Scientist: The target is putative odorant-binding protein 56a from Aedini mosquitoes, and the site is a patch of helices and loops. The binder is a nanobody.

Target: MTSIRLLGLIVFAGVLGQCASQISSDDAKKIDDYRKECVELSDVSVESAVKIHSGVEIEDPDWSTKRYVQCFFQKMQFMDENGVMLKDAVVEFFSRIQDESRAKAMVQNCDIQKENPLDTAYAVLVCYQRNKN

Starting nanobody: QVQLVESGGGMVQPGGSLRLSCAASGFNFLFAGMSWVRRAPGKGPEWVSVIHGGGDKTSYADSVEGRFTISRDNAKNTLYLQMNSLKPEDTALYYCARARGLPFRGKPDYWGQGTQVTVSS

Co-folded model of the target and the binder:
């Protein structure tokens, strides 16, 4: 049975690629705690959480799926309380675990704004997953 | 500050209908699942219904399924409970509550003061 801690490391596998997915022990613990809290707040299904962590697109995401992603982005300080993406913070985080120019390109290519924070968060996540190169 | 203010309670005959409203403020309503809980005289709290933040999923206690409908208007930050085919056993103080999950996964973290519903012949 996969621990929540292991799932936390996998969450960005679809975005980072296997070689760039290593994360410090301290960061891994924080990420795992954020995931647990966001699962509780969103009521996201195990199936949806596994797809999100594996980089698998969800064809018709429900509120729980979008709320989970939005909650997680806020916990990671990638999104502010108003639903605005904090692009410099995203670049800074991904630059620690992959090439900075790739991180900047991904964030630049995925500068998406939707009508509400939930739709924004999910659209950005999917875009990041598609732009992991 | 989180505020939940219920209204719409009253006295009705068996078989009658009421619509409860809950005005929410002090938090991002779209982010929160919401629920109705009731407390009958001399009894503990009983969960009635829950709705996801998007309004796309709902759940009901067996005792009210088919008779009660939970809904929300995210533009007005308002939660509703339409109660039809009311029975004397529905007599209770009805509370609007902010849910921490669905429907039995966590305790509500905020409650209103409640609105009284009395069903009697």
């Amino acid at each position: 049975m996969t621990s929540i801690r292991l799932l936390g490391l996998i969450v960005f596998a679809g975005v980072l690629g296997q070689c760039a997915s290593q994360i410090s022990s301290d960061d891994a613990k924080k990420i795992d705690d954020y995931r647990k809290e966001c699962v509780e707040l969103s009521d996201v299904s195990v199936e949806s959480a596994v797809k999100i962590h594996s980089g698998v697109e969800i064809e018709d995401p429900d509120w729980s799926t979008k709320r989970y992603v939005q909650c997680f982005f806020q916990k990671m300080q990638f999104m502010d309380e108003n639903g605005v993406m904090l692009k410099d913070a995203v670049v800074e985080f991904f630059s620690r675990i992959q090439d900075e120019s790739r991180a900047k390109a991904m964030v630049q290519n995925c500068d998406i704004q939707k009508e509400n924070p939930l739709d924004t968060a999910y659209a950005v996540l999917v875009c990041y997953q598609r732009n992991k190169n | 500050q989180v505020q939940l203010v219920e209204s719409g309670g009253g006295m009705v005959q068996p078989g009658g209908s009421l619509r409860l409203s809950c005005a929410a403020s002090g938090f991002n309503f779209l982010f929160a699942g919401m629920s109705w809980v009731r407390r009958a005289p001399g009894k503990g709290p009983e969960w009635v219904s829950v709705i996801h933040g998007g309004g796309d999923k709902t759940s009901y206690a067996d005792s009210v399924e088919g008779r009660f409908t939970i809904s929300r208007d995210n533009a007005k930050n308002t939660l509703y409970l339409q109660m039809n085919s009311l029975k004397p056993e529905d007599t209770a103080l009805y509370y609007c509550a902010r849910a921490r999950g669905l429907p039995f996964r966590g305790k509500p973290d905020y409650w209103g003061q409640g609105t009284q519903v009395t069903v009697s012949s």

How do they meet?

Colleague: Every structure and binding effect here is computed by a predictive model, not measured. Numbering runs sequentially along each chain, without an antibody scheme. In the nanobody's CDR1 loop, Leu30 and Phe31 lie against the target around Trp63, Arg67 and Leu118. In CDR2, His52 hydrogen-bonds to target Asp43 and Ser64, and Asp56 to the backbone of Trp63. In CDR3, Leu102 rests on target Asp43.

Scientist: What does the first step, Pro103Arg in the nanobody, do?

Colleague: Predicted affinity is essentially unchanged. The proline has no lasting contact, whereas arginine forms a salt bridge with target Asp43, and binder Leu102 gains contact with target Trp63. These additions bring no clear benefit, so the start remains the working design.

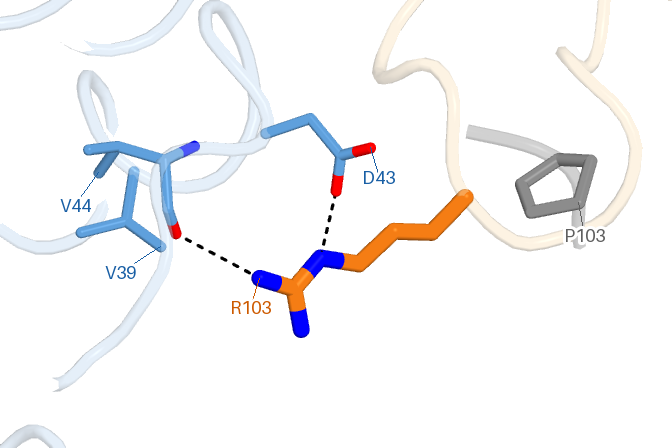
Pro103Arg near target Val39, Asp43 and Val44, with the old side chain gray, the new one orange and target residues blue. Here and below, any dashes link polar atoms that lie close in one sampled model; the text follows the consensus of the predictions, so the two can differ.

Scientist: What about Ala32Asn/Gly54Phe/Leu102Arg?

Colleague: That variant is far less likely to bind, by the model, and cannot be placed reliably. Ala32 and Gly54 originally graze target Trp63, and Leu102 meets target Asp43. Larger side chains may crowd the site, but no single mutation can be blamed.

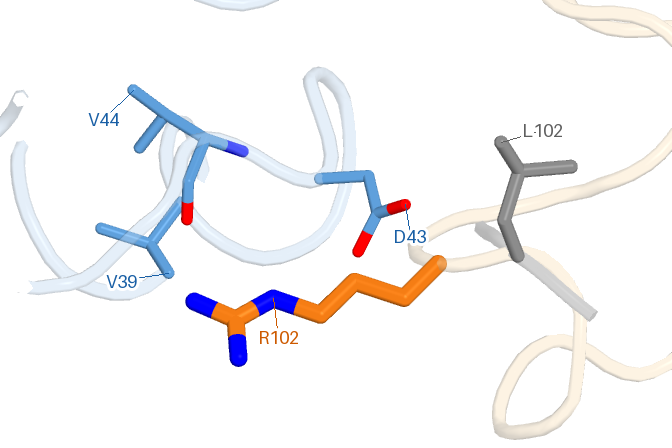
Leu102Arg overlaid on the earlier pose, near target Val39, Asp43 and Val44.

Scientist: And Leu30Glu alone?

Colleague: Predicted affinity decreases sharply. Leucine makes a backbone hydrogen bond to target Trp63 and lies against Asn116 and Leu118, while glutamate yields no dependable complex. A negative charge probably suits this partly nonpolar spot poorly.

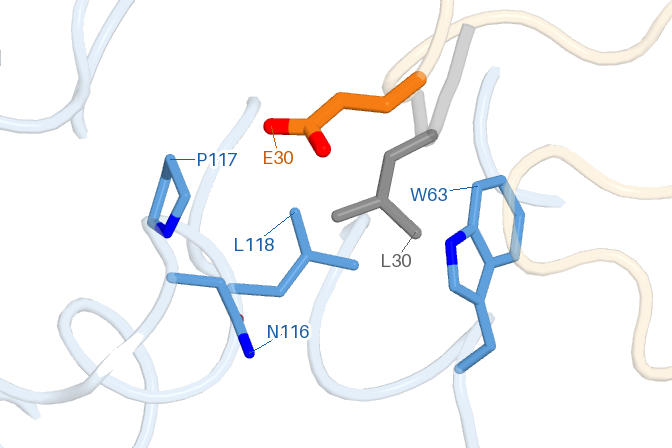
Leu30Glu beside target Trp63, Asn116 and Leu118.

Scientist: How does Ala32Gly fare?

Colleague: It is computed to be unfavorable, and the binding position becomes uncertain. Alanine only brushes target Trp63, so lost contact explains little. Glycine may make CDR1 too flexible.

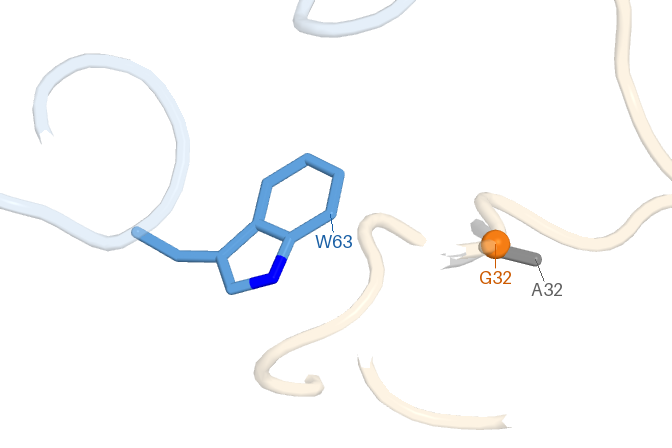
Ala32Gly beside target Trp63.

Scientist: What happens with Gly33Gln/Gly54Ala?

Colleague: The pair is predicted to impair binding severely. Both glycines skim target Trp63, and no convincing arrangement emerges once they are replaced. Either position may need the room or backbone freedom that glycine allows.

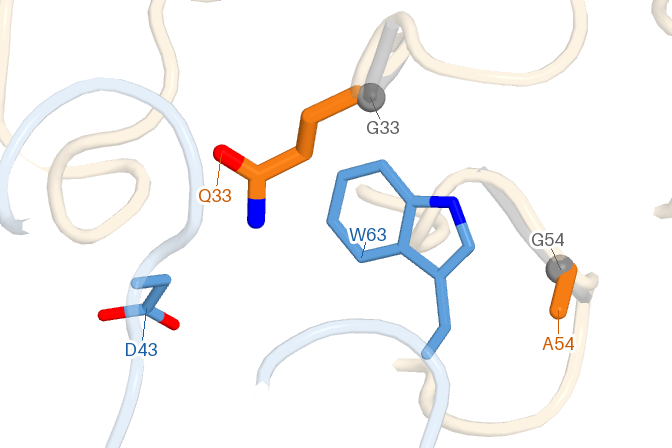
Gly33Gln/Gly54Ala on the earlier pose, with target Asp43 and Trp63.

Scientist: And Ala32Ser/Lys57Phe?

Colleague: Predicted affinity falls steeply, with no trustworthy placement. Ala32 has only a glancing contact with target Trp63 and Lys57 has no stable partner, so the contacts leave this result unexplained.

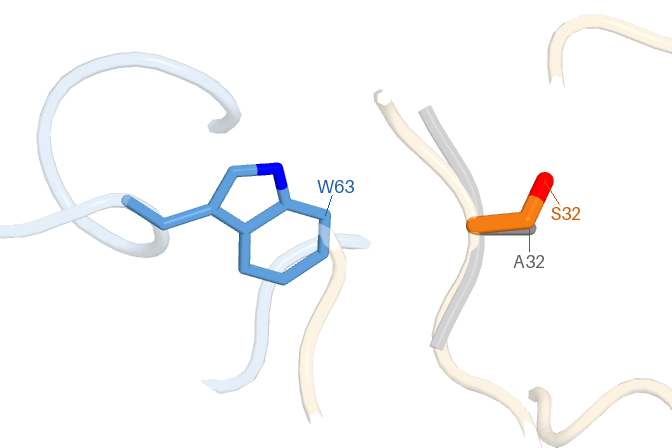
Ala32Ser on the earlier pose, next to target Trp63.

Scientist: What does Phe31Asn do?

Colleague: Predicted affinity increases, and this becomes the working design. Phenylalanine lies against target Arg67, Gln70, Pro117 and Leu118. Asparagine retains only the contact with Arg67, including the backbone hydrogen bond. A smaller polar group may sit more comfortably beside that charged residue, even though it covers less surface.

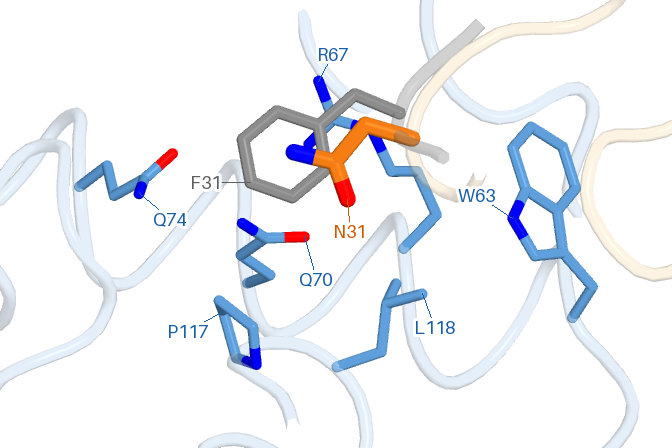
Phe31Asn among target Arg67, Gln70, Pro117 and Leu118.

Scientist: On that background, what about Gly53Asn?

Colleague: It is computed to be strongly unfavorable. Gly53 lightly touches target Trp63, and with asparagine the model cannot settle on a complex. Since this mutation stands alone, it suggests that the position has little room for a side chain or needs a backbone shape that favors glycine.

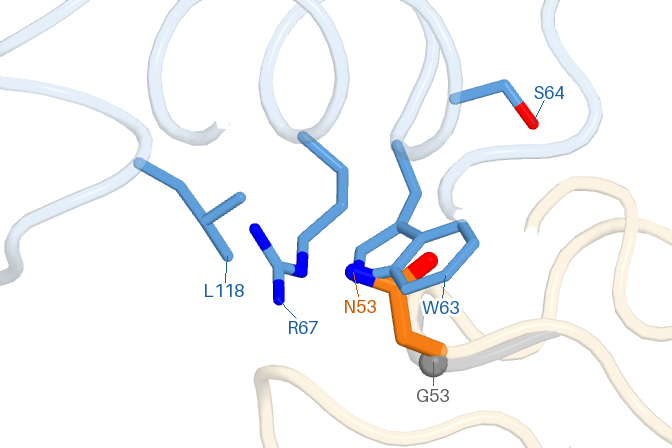
Gly53Asn on the earlier pose, near target Trp63, Ser64 and Arg67.

Scientist: How about Leu30Arg/His52Ile/Gly54Asp?

Colleague: Binding becomes much less likely, by the model, and the geometry is unresolved. Isoleucine cannot reproduce the hydrogen bonds from His52 to target Asp43 and Ser64. The other mutations put charges where the binder meets target Leu118 and Trp63. Any of these could contribute.

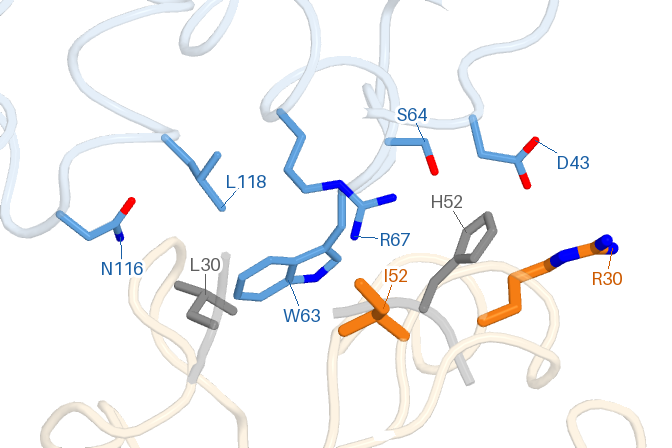
Leu30Arg/His52Ile with target Asp43, Trp63, Ser64 and Leu118.

Scientist: What comes of Ala32Tyr/Pro103Arg?

Colleague: This step is predicted to improve binding, and both mutations enter the working design. Tyr32 only grazes target Trp63, as alanine does. Unlike proline, Arg103 lies along target Val39, Glu40 and Asp43. It forms a salt bridge with Asp43, a backbone-to-backbone hydrogen bond with Glu40 and a hydrogen bond to the Val44 backbone. Meanwhile, binder Asp56 loses its bond to target Trp63.

A positive charge suits this acidic stretch, but Pro103Arg alone makes little difference in the starting design. The gain may therefore depend on binder Tyr32 or Asn31.

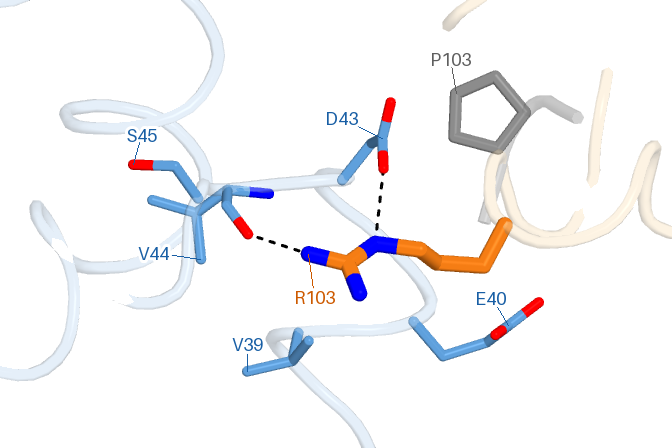
Pro103Arg near target Val39, Glu40, Asp43 and Val44, with the old binder overlaid on the new pose.

Scientist: And Arg100Gly?

Colleague: Predicted affinity decreases. Arginine's faint contact with target Leu41 disappears, and binder Arg103 no longer lies snugly against target Asp43. Arg100 may help hold CDR3 in shape despite touching so little.

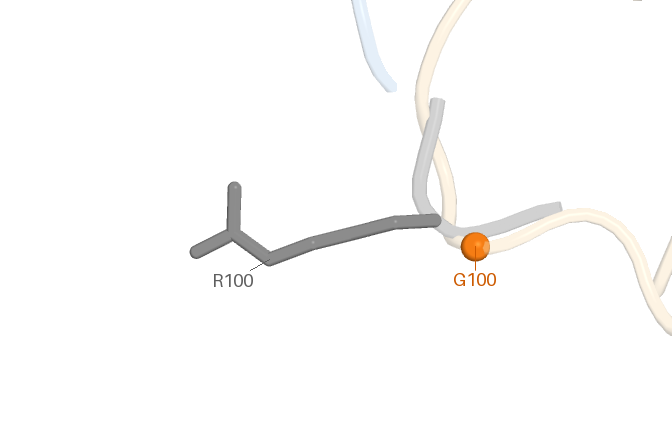
Arg100Gly, with no target residue close enough to be drawn.

Scientist: What about Leu30Ile/Gly101Ser/Phe104Leu?

Colleague: The model makes this variant more likely to bind, and it becomes the working design. Ile30 preserves leucine's backbone hydrogen bond to target Trp63 and its contact with Leu118. Where Gly101 only skims target Glu40 and Leu41, serine rests against Glu40 and hydrogen-bonds to it. Leu104 just reaches Glu40, whereas phenylalanine has no persistent contact, and binder Leu102 now also meets target Ser42. The serine bond is a plausible contributor, though this step does not isolate it.

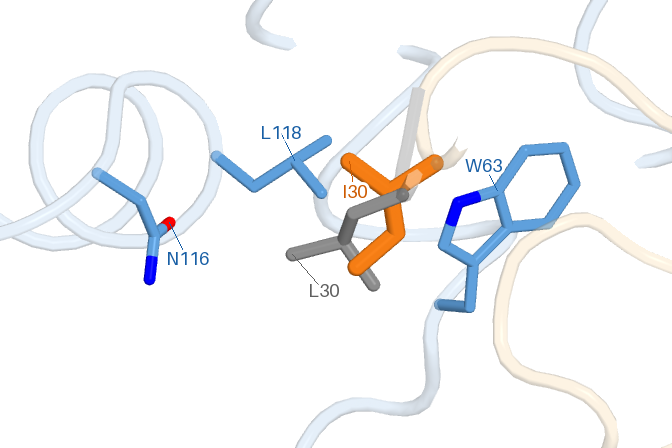
Leu30Ile beside target Trp63, Asn116 and Leu118.

Scientist: How does His52Phe/Ser101Thr compare?

Colleague: It is predicted to impair binding greatly. Phe52 still lies against target Asp43 and Trp63 but lacks histidine's hydrogen bonds to Asp43 and Ser64. Thr101 likewise touches target Glu40 without serine's bond, and binder Leu102 loses contact with Asp43. Similar shape apparently cannot replace the polar bonds, although the two mutations' shares are unknown.

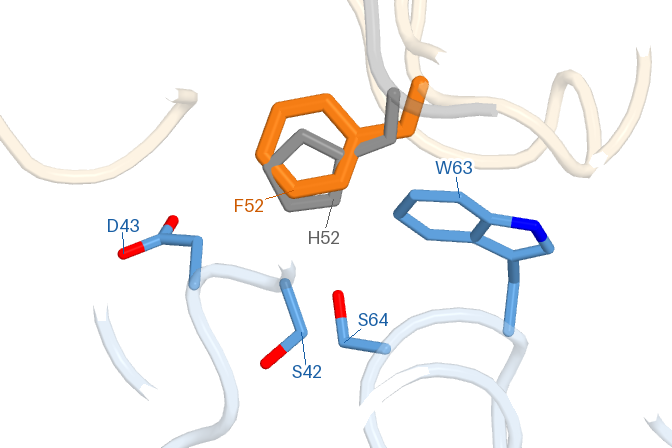
His52Phe among target Ser42, Asp43, Trp63 and Ser64.

Scientist: And Asn31Pro/Gly53Tyr/Leu104Lys?

Colleague: There is a large decrease in predicted affinity, and no credible complex. Proline could distort the backbone that bonds to target Arg67, and tyrosine adds bulk near target Trp63. Lysine replaces a leucine with only marginal contact to target Glu40, and its effect is unclear.

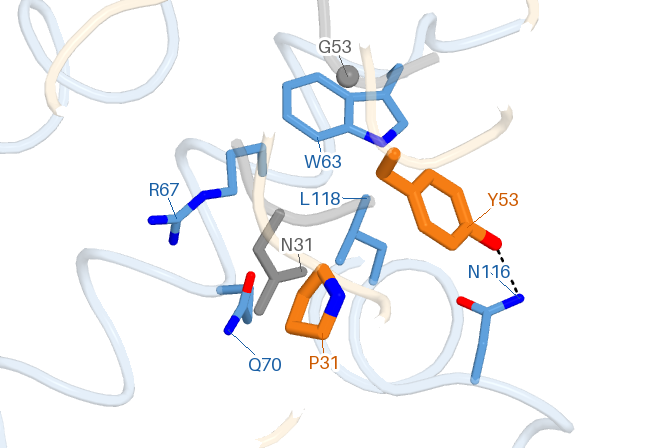
Asn31Pro/Gly53Tyr near target Trp63, Arg67 and Gln70.

Scientist: What does Asn31Ser/Gly53Ala/Leu102Asp give?

Colleague: The combination is computed to be highly unfavorable, leaving the nanobody's position in doubt. Leu102 nestles against target Ser42, Asp43 and Trp63, with a backbone bond to Glu40, so aspartate there could be repelled. Losing Gly53, or changing Asn31 beside target Arg67, may also matter.

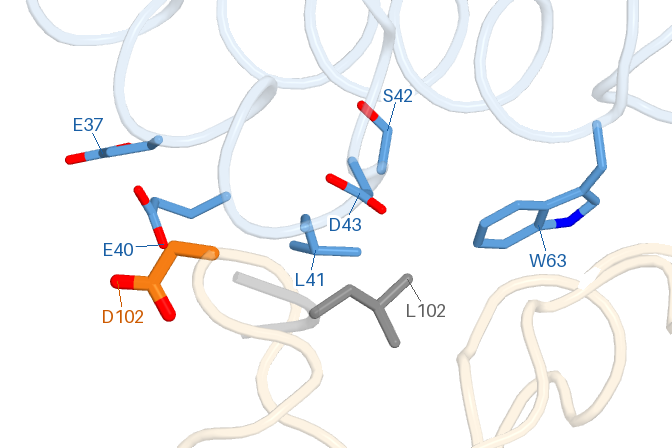
Leu102Asp on the earlier pose, among target Glu40, Ser42, Asp43 and Trp63.

Scientist: What about Asn31Asp/Gly53Ile/Ser101Phe?

Colleague: By the model, it is far less likely to bind, and no reliable fit appears. Aspartate might in principle pair with target Arg67, but phenylalanine removes the hydroxyl available to target Glu40, and Gly53 is again replaced beside target Trp63.

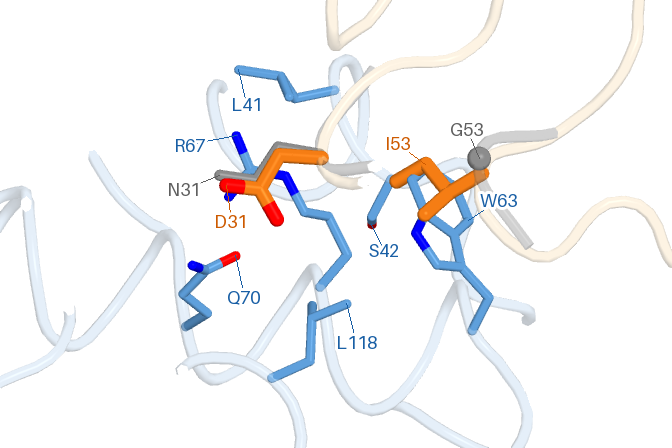
Asn31Asp/Gly53Ile on the earlier pose, near target Trp63, Arg67 and Gln70.

Scientist: And Gly54Glu/Ser101Thr?

Colleague: Predicted affinity drops a long way. Glu54 makes fuller contact with target Trp63 than glycine does and forms a salt bridge with target Lys66, while binder Asp56 regains its bond to Trp63. However, Thr101 loses the hydrogen bond and most contact with target Glu40, and binder Leu102 leaves target Ser42. The CDR3 losses may outweigh the CDR2 gains, or replacing glycine may carry its own cost.

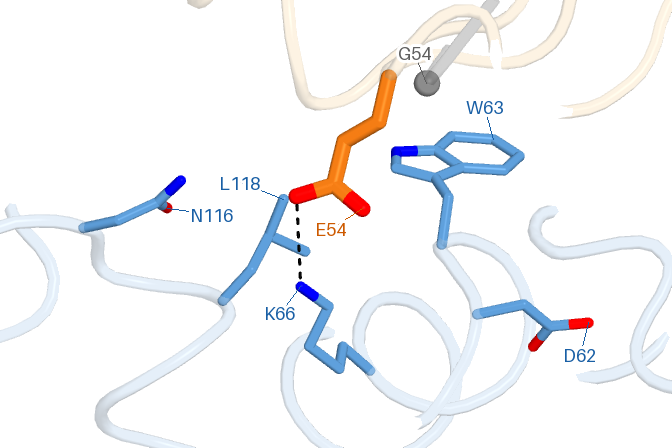
Gly54Glu near target Asp62, Trp63 and Lys66.

Scientist: How does Gly53Tyr/Gly54Ile fare?

Colleague: It is predicted to impair binding severely, with no well-defined complex. Two glycines that skim target Trp63 become bulky residues, which probably crowd the ring or reshape CDR2.

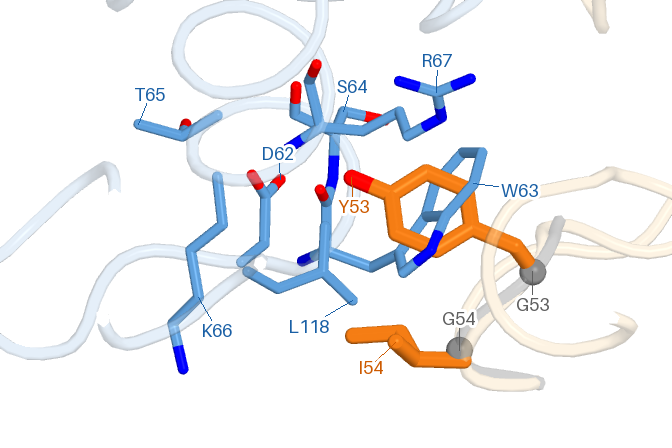
Gly53Tyr/Gly54Ile on the earlier pose, near target Trp63, Ser64 and Arg67.

Scientist: Which design ranks highest overall?

Colleague: The one carrying Leu30Ile/Phe31Asn/Ala32Tyr/Gly101Ser/Pro103Arg/Phe104Leu. It is far more likely to bind than the start, by the model, although confidence in its predicted interface is only moderate.

Its sequence: QVQLVESGGGMVQPGGSLRLSCAASGFNFINYGMSWVRRAPGKGPEWVSVIHGGGDKTSYADSVEGRFTISRDNAKNTLYLQMNSLKPEDTALYYCARARSLRLRGKPDYWGQGTQVTVSS

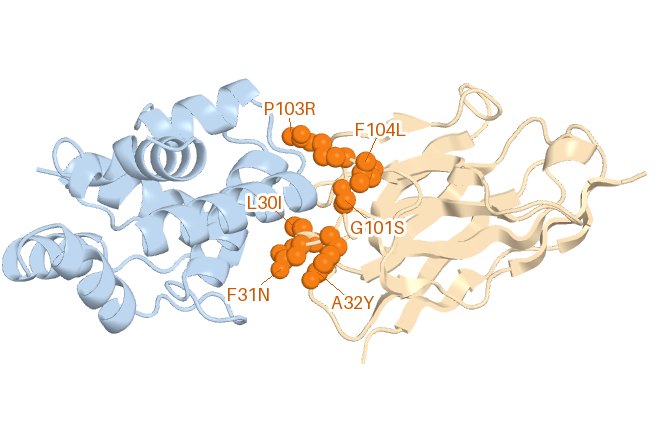
The final complex, with the target pale blue, the binder pale orange and side chains that differ from the start as orange spheres.

Scientist: So what does this target want from a binder?

Colleague: The predictions favor polar partners for its acidic residues: a serine at binder position 101 for target Glu40, an arginine at 103 for target Asp43, and a histidine at 52 bridging target Asp43 and Ser64. They also favor nonpolar side chains at binder positions 30 and 102, against target Leu118 and Trp63 respectively, and asparagine over phenylalanine at 31, beside target Arg67. Support for positions 52 and 101 to 103 comes from combined mutations, so it is less certain.

The predictions argue against negative charge at binder position 30 and perhaps 102, and against glycine at 32 or 100. They favor keeping Gly53, and more tentatively Gly33 and Gly54, where the nanobody passes target Trp63. An added salt bridge or a broader contact does not by itself raise predicted affinity.